The target is a thioesterase domain-containing protein from Trypanosomatidae.

Target sequence: MKGTRFLLNSVIVEQATAAAHQIMDHPRNYSAALLSTVLFSPERIQERPEGTLVFPWAAKRGSHNSVKSVHGGALSSLADAFTKIHVRAHLPQTCVESVSLEISFLSAVFEDKKCNCVTRLMRQEGAIVFTDFSFEDENSGEVYARGTHILTASPRIGS

Starting minibinder: SEPEKVLKLVEELFKRHKELLSKGLPNPKVPPSYETPDVKALEMRLRNGIFYFKAAVKDDNGKERIYRGVIDPDGDAFIRLFN

Predicted starting complex, target first:
């Protein structure tokens, strides 16, 4: 058997898992469509030292062509999705929207590489939430990309 | 031990996962086909290339605990005690 990991459960991990499921189970959501294109499941979400979440994922291997690097747009879209999940884990009764996303691409991420998106909620000022994220190789810890994402979290209207 | 029982479950579920990928994609929710005195699979399904499971596992004192997990196509597993 390849690696088997027994993950600790915590309130924030449970809330992030629930938020991820809500997003992925909503068929018209752009993030749901995006997350279905990669090898990711909410059950893989982990916590590092307090306040840090880890979203393990991998690009699915192409079926017919050469191995290619993951496009920067896909990494930007994953950062958007994962930081929104992190914010919703803390603020479950809010509508979370992107304001500004900045990302630096430091090295290529190839298909079938196992990658971690590591997110942190830096601070909140009223409805404005500041996060950062880093895309890291699961094994070596090499940082492929990193950036910041500023979001709004406003009260959810209706159910 | 409880961890050993869970590891045996994961090995069997990984074998089943590979079979489902090779033969088509049935989505059984509660198959009674995997049950031992100490372990019972409660849910099993395939979604987005990942095999999901929930199982009841008895510890050394006979207390039942519920585990939830996923198994990747390459056999990596992520398992968590269900609250």
């Amino acid at each position: 058997m390849k690696g088997t990991r027994f993950l600790l459960n915590s309130v924030i991990v449970e809330q992030a898992t629930a938020a991820a499921h809500q997003i992925m189970d909503h068929p018209r959501n752009y993030s749901a469509a995006l997350l279905s294109t990669v090898l990711f499941s909410p059950e893989r979400i982990q916590e590092r030292p307090e306040g840090t979440l880890v979203f393990p994922w991998a690009a699915k291997r192409g079926s017919h062509n050469s191995v290619k690097s993951v496009h920067g747009g896909a990494l930007s879209s994953l950062a958007d999705a994962f930081t929104k999940i992190h914010v919703r884990a803390h603020l479950p009764q809010t509508c979370v929207e992107s304001v500004s996303l900045e990302i630096s691409f430091l090295s290529a991420v190839f298909e079938d590489k196992k990658c971690n998106c590591v997110t942190r909620l830096m601070r909140q000022e009223g409805a404005i939430v500041f996060t950062d994220f880093s895309f890291e190789d699961e094994n070596s810890g090499e940082v492929y990309a990193r950036g910041t994402h500023i979001l709004t979290a406003s009260p959810r209207i209706g159910s | 031990s409880e961890p050993e029982k869970v590891l045996k479950l994961v090995e069997e579920l990984f074998k089943r996962h590979k079979e489902l990928l090779s033969k088509g994609l049935p989505n059984p929710k509660v198959p009674p086909s995997y049950e031992t005195p100490d372990v019972k699979a409660l849910e099993m399904r395939l979604r987005n290339g990942i095999f999901y499971f929930k199982a009841a596992v008895k510890d050394d004192n006979g207390k039942e605990r519920i585990y939830r997990g996923v198994i990747d196509p390459d056999g990596d597993a992520f398992i968590r005690l269900f609250n």

All structures and outcomes described here are computed predictions, and none has been measured.

Round 1 makes three replacements in the binder: Arg47 to Leu in strand 1, and Asp76 to Leu and Phe78 to Leu in strand 4. Arg47 forms a salt bridge with the target's Asp25, Asp76 pairs with its Arg5 and Lys114, and Phe78 lies against its Arg5, Leu7 and Arg44. The set is predicted to be strongly deleterious. No reliable binding geometry emerges, but leucine cannot form salt bridges, so lost charge pairing is a plausible cause.

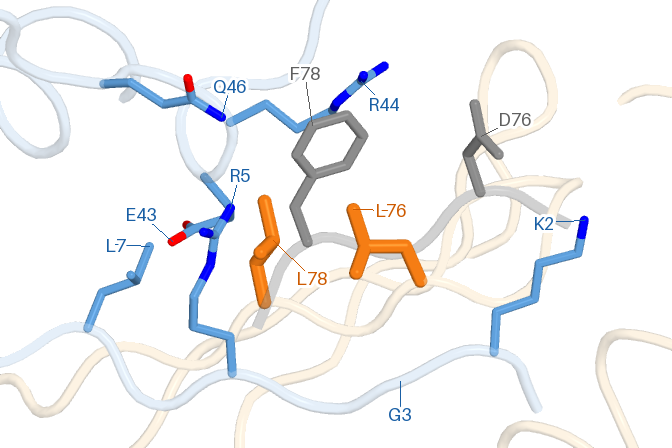
Phe78 to Leu and Asp76 to Leu near target Arg5, Leu7 and Arg44, with old side chains in gray, new ones in orange and target residues in blue. Here and below, any dashes link polar atoms that lie close in one sampled model; some don't hold up in repeat predictions, and the text doesn't count them.

Round 2 changes the binder's last residue, Asn83 to Tyr. The asparagine has no lasting contact with the target. The modelled interaction gets weaker, and the binder's placement becomes uncertain. The contacts do not explain this result.

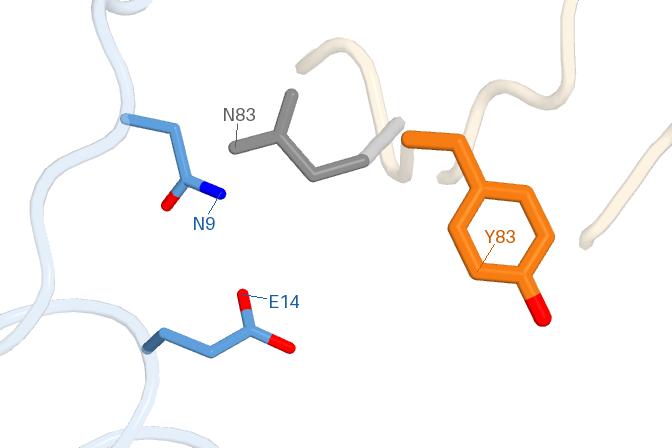
Asn83 to Tyr, shown with target Asn9 and Glu14.

Round 3 combines Leu7 to Phe and Val10 to Ser in helix 1 with Tyr52 to Ile in strand 2. Leu7 touches target Thr4 and Phe6, Val10 touches target Met1, and Tyr52 rests on target Ser41 and Glu43. The combination is expected to reduce affinity. It yields no dependable pose, and altered packing in either patch could be responsible.

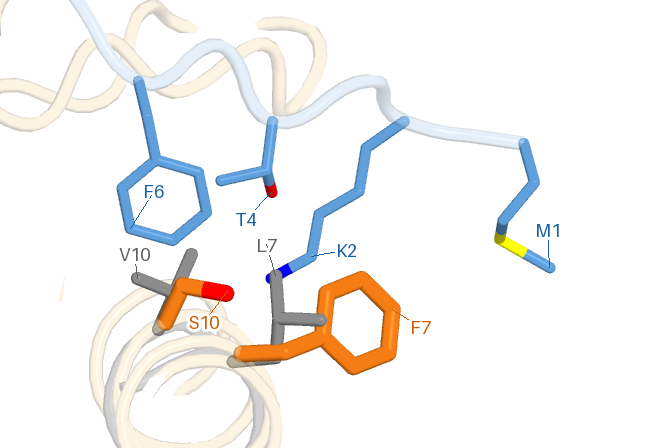
Leu7 to Phe and Val10 to Ser beside target Met1, Thr4 and Phe6.

Round 4 tries Tyr67 to Asp in strand 3 and Ile79 to Glu in strand 4. Both original side chains contact target Phe6, and Ile79 also shares backbone hydrogen bonds with target Arg5 and Leu7. The pair is predicted to destabilize the complex greatly. The binder cannot be placed with confidence, perhaps because burying carboxylates against a nonpolar ring is costly.

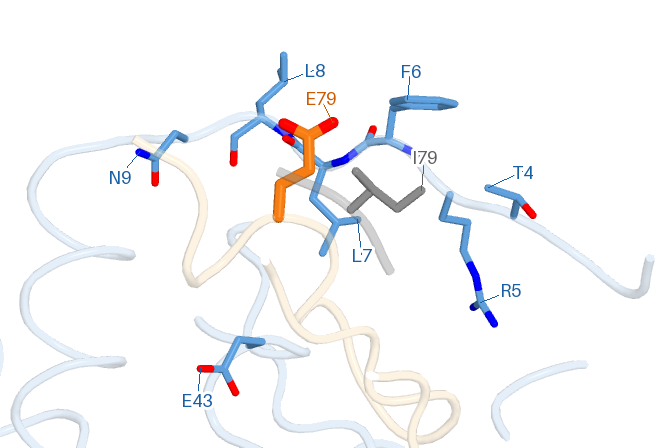
Ile79 to Glu, overlaid on the earlier design's pose, near target Thr4, Arg5, Phe6 and Leu7.

Round 5 brings Glu11 to Tyr in helix 1, Ile50 to Leu in strand 2 and Arg80 to Ala in strand 4. Glu11 grazes the target's Met1, Ile50 meets its Leu39 and Phe40, and Arg80 hydrogen-bonds to its backbone at Leu8, Glu43 and Ile45. These replacements are predicted to be deleterious, so the start remains the running best. The pose is unresolved. Losing the arginine's hydrogen bonds is a reasonable suspect, though it is not tested alone.

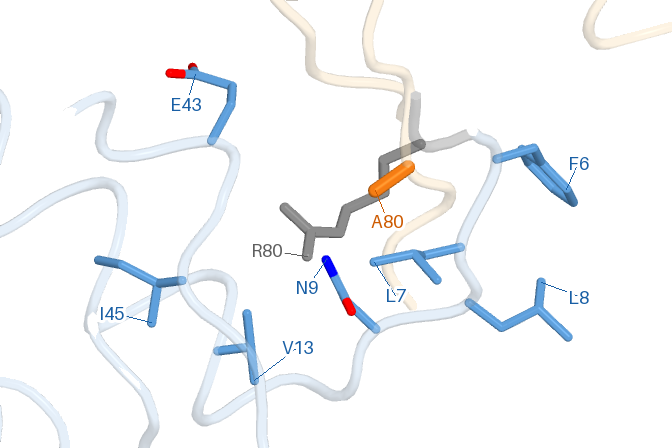
Arg80 to Ala among target Leu8, Asn9, Glu43 and Ile45.

Round 6 makes one replacement, Asp76 to Glu. Besides pairing with target Arg5 and Lys114, the aspartate contacts target Lys2 and Gly3 and sits near the like charge of target Glu138. The change is expected to enhance affinity greatly, and it becomes the running best. Glu76 keeps both salt bridges without the close approach to Glu138, suggesting that the extra methylene positions the charge better. Elsewhere, binder Arg45 and Arg47 gain hydrogen bonds to target His21 and Arg45 pairs with target Asp25, while binder Asp72 loses its bridge to Lys114.

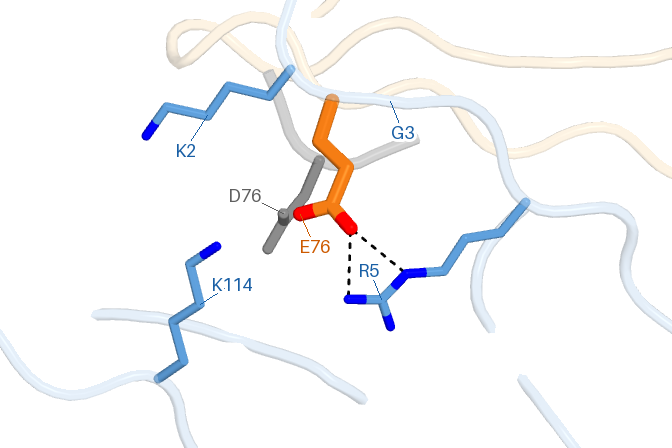
Asp76 to Glu with target Lys2, Gly3, Arg5 and Lys114.

Round 7 adds Arg45 to Tyr in strand 1, Ile79 to Val in strand 4 and Phe82 to Ile in the tail. Arg45 engages the target's His21 and Asp25, Ile79 covers its Thr4 and Phe6, and Phe82 brushes its Asn9 and Glu14. The modelled interaction gets stronger, and all three are carried forward. Val79 and Ile82 keep their predecessors' contacts, while Tyr45 only skims His21. The salt bridge from position 45 seems dispensable, but the contacts leave the gain unexplained.

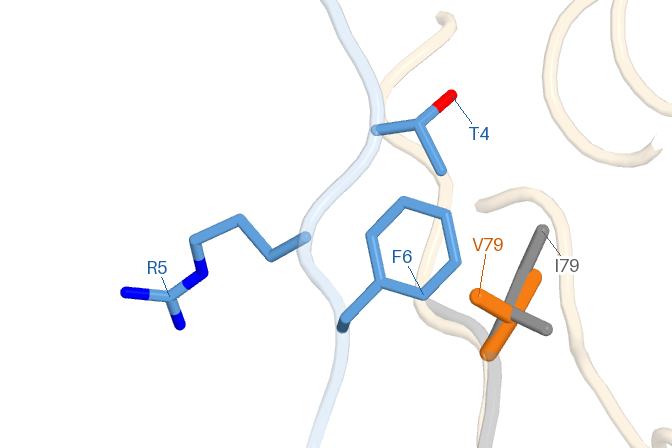
Ile79 to Val alongside target Thr4, Arg5 and Phe6.

Round 8 tests Arg47 to Leu with two strand 3 replacements, Val70 to Lys and Asp72 to Ala. Arg47 bonds to target His21 and Asp25, Val70 lies against target Glu43 and Arg44, and Asp72 pairs with that same arginine. The variant is predicted to be highly deleterious and has no trustworthy pose. Removing two salt bridges while placing a positive charge near Arg44 probably spoils the charge match.

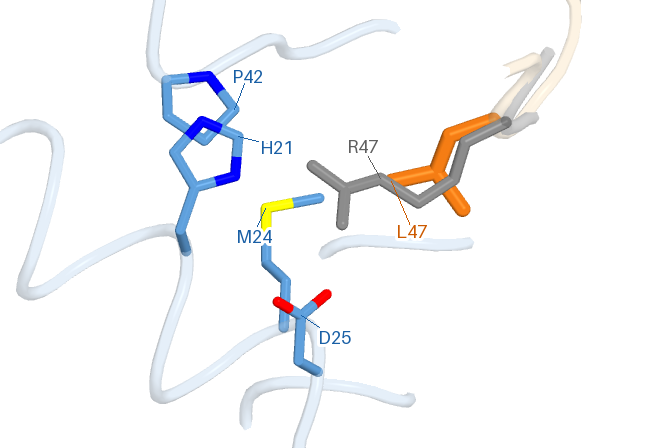
Arg47 to Leu, superimposed on the earlier design's pose, with target His21, Met24 and Asp25.

Round 9 alters strand 4 with Glu76 to Asp, Phe78 to Trp and Val79 to Ile. Glu76 bridges to the target's Arg5 and Lys114, Phe78 contacts its Arg5, Leu7 and Arg44, and Val79 meets its Thr4 and Phe6. The modelled interaction gets much weaker. Asp76 retains the bridge to Lys114 but not to Arg5, Trp78 keeps the same neighbours, and Ile79 loses Phe6. Round 6 points to the shorter acid as a likely contributor, although the bulkier ring may also cost something.

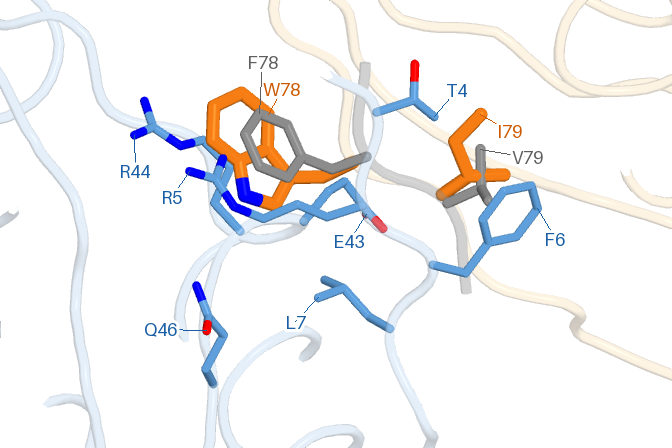
Val79 to Ile and Phe78 to Trp near target Arg5, Phe6, Leu7 and Arg44.

Round 10 pairs Arg47 to His with Ala77 to Leu. Arg47 holds target His21 and Asp25, while Ala77, in strand 4, touches target Thr4 and pairs backbone to backbone with target Gly3 and Arg5. Together they are expected to reduce affinity sharply. His47 makes no steady contact. Leu77 keeps the backbone bonds and reaches target Met1, which binder Phe14 no longer touches. The lost salt bridge, crowding near helix 1, or both may account for the decline.

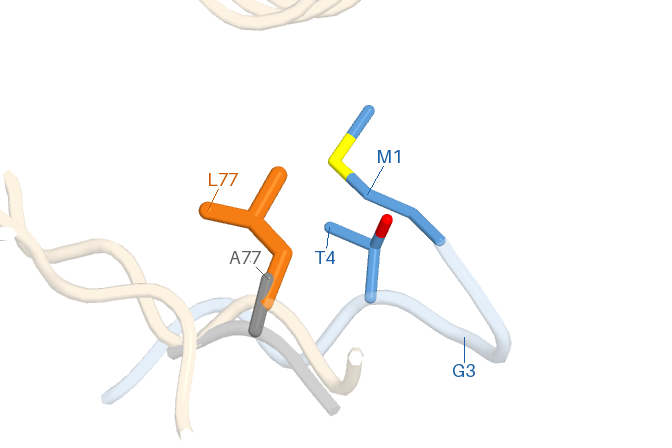
Ala77 to Leu beside target Met1, Gly3 and Thr4.

Round 11 changes helix 1 with Pro3 to Lys and Phe14 to Lys. Pro3 has only glancing contact with target Phe6, and Phe14 leans on target Met1. The pair is predicted to be beneficial and joins the running best. Binder Lys3 now lies against Phe6, binder Lys14 hydrogen-bonds to the backbone of target Lys2, and binder Val10 shifts from Met1 to target Thr4. Lysine offers both a hydrocarbon stem for packing and an amine for hydrogen bonding, so either replacement could supply the gain.

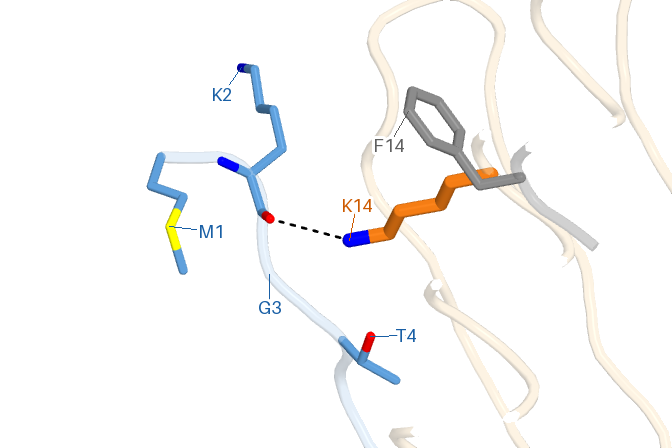
Phe14 to Lys with target Met1, Lys2, Gly3 and Thr4.

Round 12 tries Lys3 to Glu in helix 1, plus Gly75 to Asp and Leu81 to Glu in strand 4. Lys3 rests on the target's Phe6, Gly75 lightly touches its Lys2 and Gly3, and Leu81 grazes its Leu7 and Asn9. The set is predicted to destabilize the complex severely. Glu3 still meets Phe6, Asp75 bridges to target Arg44 and Lys114, and Glu81 makes a backbone hydrogen bond with Asn9. However, binder Asp74 loses its hold on Lys2. Another acid in this already acidic stretch may disrupt more than its new salt bridges repay.

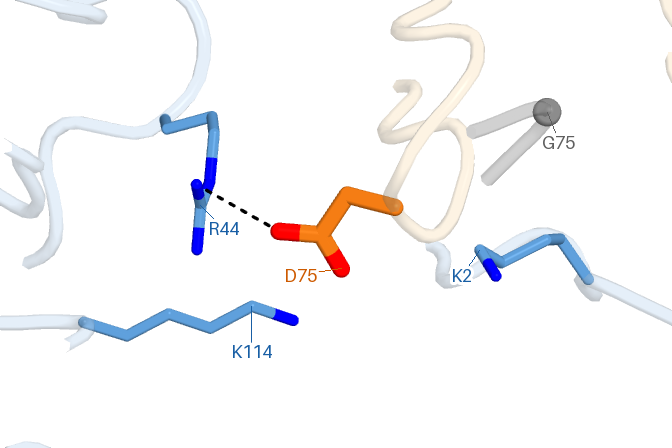
Gly75 to Asp, with the old binder laid onto the new pose, near target Lys2, Arg44 and Lys114.

Round 13 combines Arg47 to His and Val70 to Lys. The arginine's partners are target His21 and Asp25, and the valine's are target Glu43 and Arg44. The modelled interaction gets far weaker, with no well-defined arrangement. Each replacement has appeared in another unfavourable set, but neither has been isolated. Histidine, shorter than arginine and mostly uncharged, is probably a poor partner for Asp25.

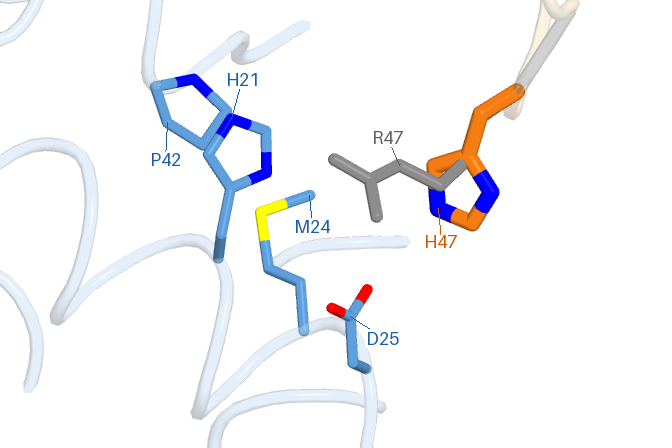
Arg47 to His, placed on the earlier design's pose, with target His21, Asp25 and Pro42.

Round 14 tests Phe78 to Tyr, adding a hydroxyl to the ring that sits against target Arg5, Leu7 and Arg44. The replacement is predicted to be neutral, and the running best keeps Phe78. Tyrosine touches the same three residues, which suggests that the shared ring does the work. Elsewhere, binder Arg68 gains a hydrogen bond to target His21, while binder Glu76 loses its bridge to target Lys114.

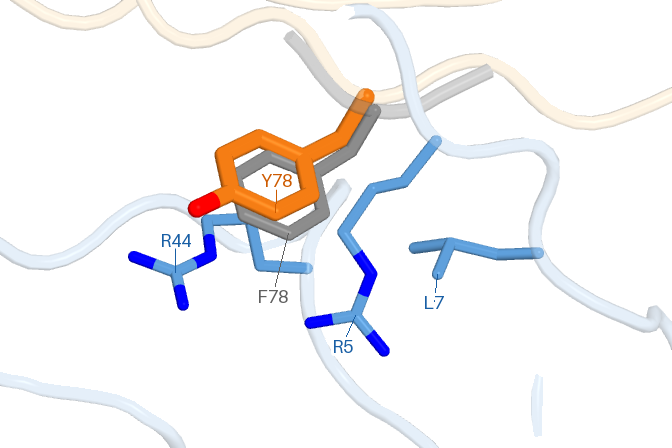
Phe78 to Tyr among target Arg5, Leu7 and Arg44.

Round 15 introduces Arg47 to Pro and Glu76 to Gly. Arg47 forms a salt bridge with target Asp25, as Glu76 does with target Arg5 and Lys114. The variant is expected to reduce affinity greatly. Pro47 has no persistent contact, and Gly76 merely brushes target Lys2 and Gly3. The missing charge pairs are the likely cause, and both new residues also tend to suit strands poorly.

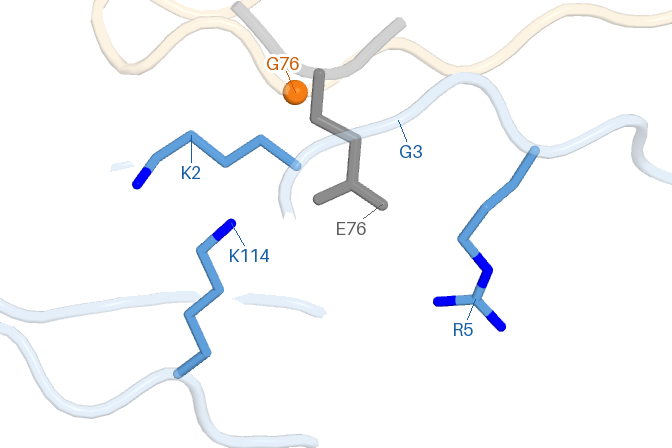
Glu76 to Gly beside target Lys2, Gly3, Arg5 and Lys114.

Round 16 makes Val10 to Ser on its own, where helix 1 meets target Thr4. The change is predicted to be neutral, so Val10 stays. Serine remains against Thr4 and hydrogen-bonds to it, as binder Lys14 now does too. Polar bonding may offset the smaller nonpolar surface. This hints that serine was not the main problem in round 3, although the surrounding design has since changed.

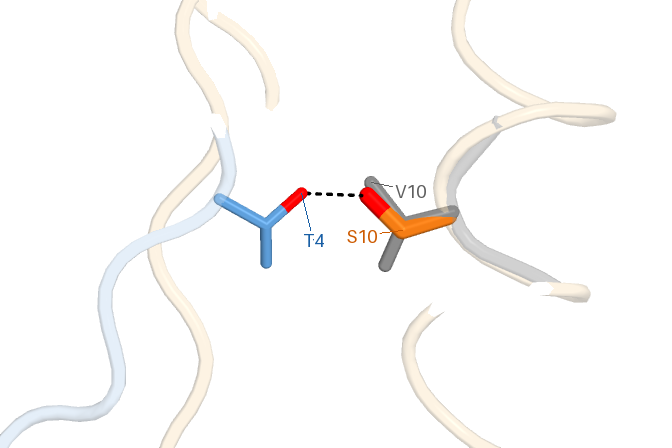
Val10 to Ser next to target Thr4.

Round 17 makes two replacements in helix 1, Val6 to Lys and Val10 to Leu. The valines contact target Phe6 and Thr4, respectively. The pair is predicted to be strongly deleterious. Both new side chains keep those contacts, and Leu10 also reaches Phe6, but binder Lys3 loses Phe6 and binder Leu7 loses both target residues. The larger side chains probably displace their neighbours from a closely fitted surface.

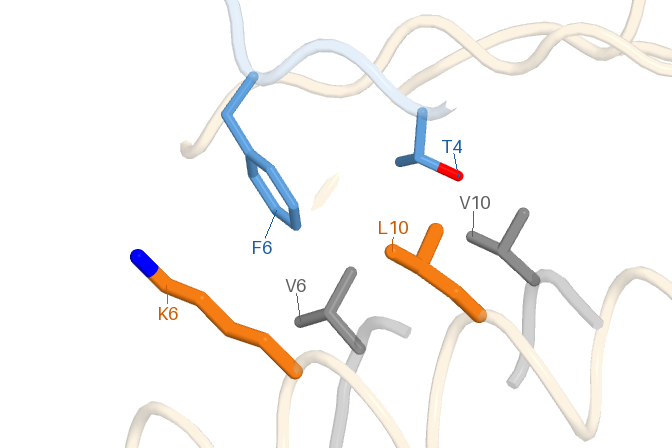
Val10 to Leu and Val6 to Lys with target Thr4 and Phe6.

Round 18 combines Asn48 to Gly, in a loop, with Phe78 to Trp and Arg80 to Val. Asn48 hydrogen-bonds to target Lys60 and the backbone of target Ser36 and Val38. Phe78 lies on target Arg5, Leu7 and Arg44, and Arg80 bonds to the target backbone at Leu8, Glu43 and Ile45. The modelled interaction gets weaker. Trp78 keeps the ring's contacts, but Gly48 only skims the target, and Val80 retains just packing against target Leu7 and Asn9. Losing two sets of hydrogen bonds is a plausible explanation.

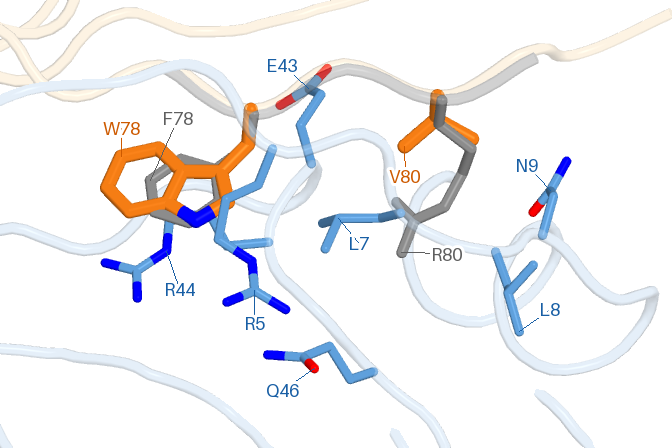
Arg80 to Val and Phe78 to Trp near target Leu7, Leu8, Asn9, Glu43 and Arg44.

The best design overall is the one from round 11. It carries Pro3 to Lys, Phe14 to Lys, Arg45 to Tyr, Asp76 to Glu, Ile79 to Val and Phe82 to Ile, and is predicted to bind much more strongly than the start.

Final sequence: SEKEKVLKLVEELKKRHKELLSKGLPNPKVPPSYETPDVKALEMYLRNGIFYFKAAVKDDNGKERIYRGVIDPDGEAFVRLIN

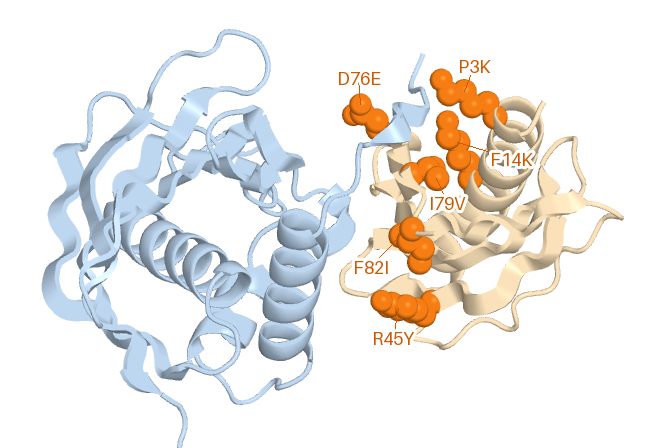
The whole final complex, with the target in pale blue, the binder in pale orange and side chains that differ from the start as orange spheres.

The predictions favor a binder whose strand 4 pairs, through positions 77 and 79, with the target backbone at Gly3, Arg5 and Leu7. The clearest side-chain preference is glutamate over aspartate at 76, reaching target Arg5 and Lys114. Position 78 accepts phenylalanine or tyrosine, and position 10 accepts valine or serine against target Thr4.

The other preferences rest on combined replacements and are less certain. They include arginine at 47 for target His21 and Asp25, asparagine at 48 and arginine at 80 for hydrogen bonds to the target backbone, and acids at 72 and 74 facing its basic residues. Around target Phe6, the predictions favor packing by binder Val6, Leu7, Tyr67 and Val79, with lysines at 3 and 14 along the helix. They disfavor variants that remove Arg47, enlarge positions 6, 10 or 77, put lysine at 70, add an acid at 75, or bring carboxylates against Phe6.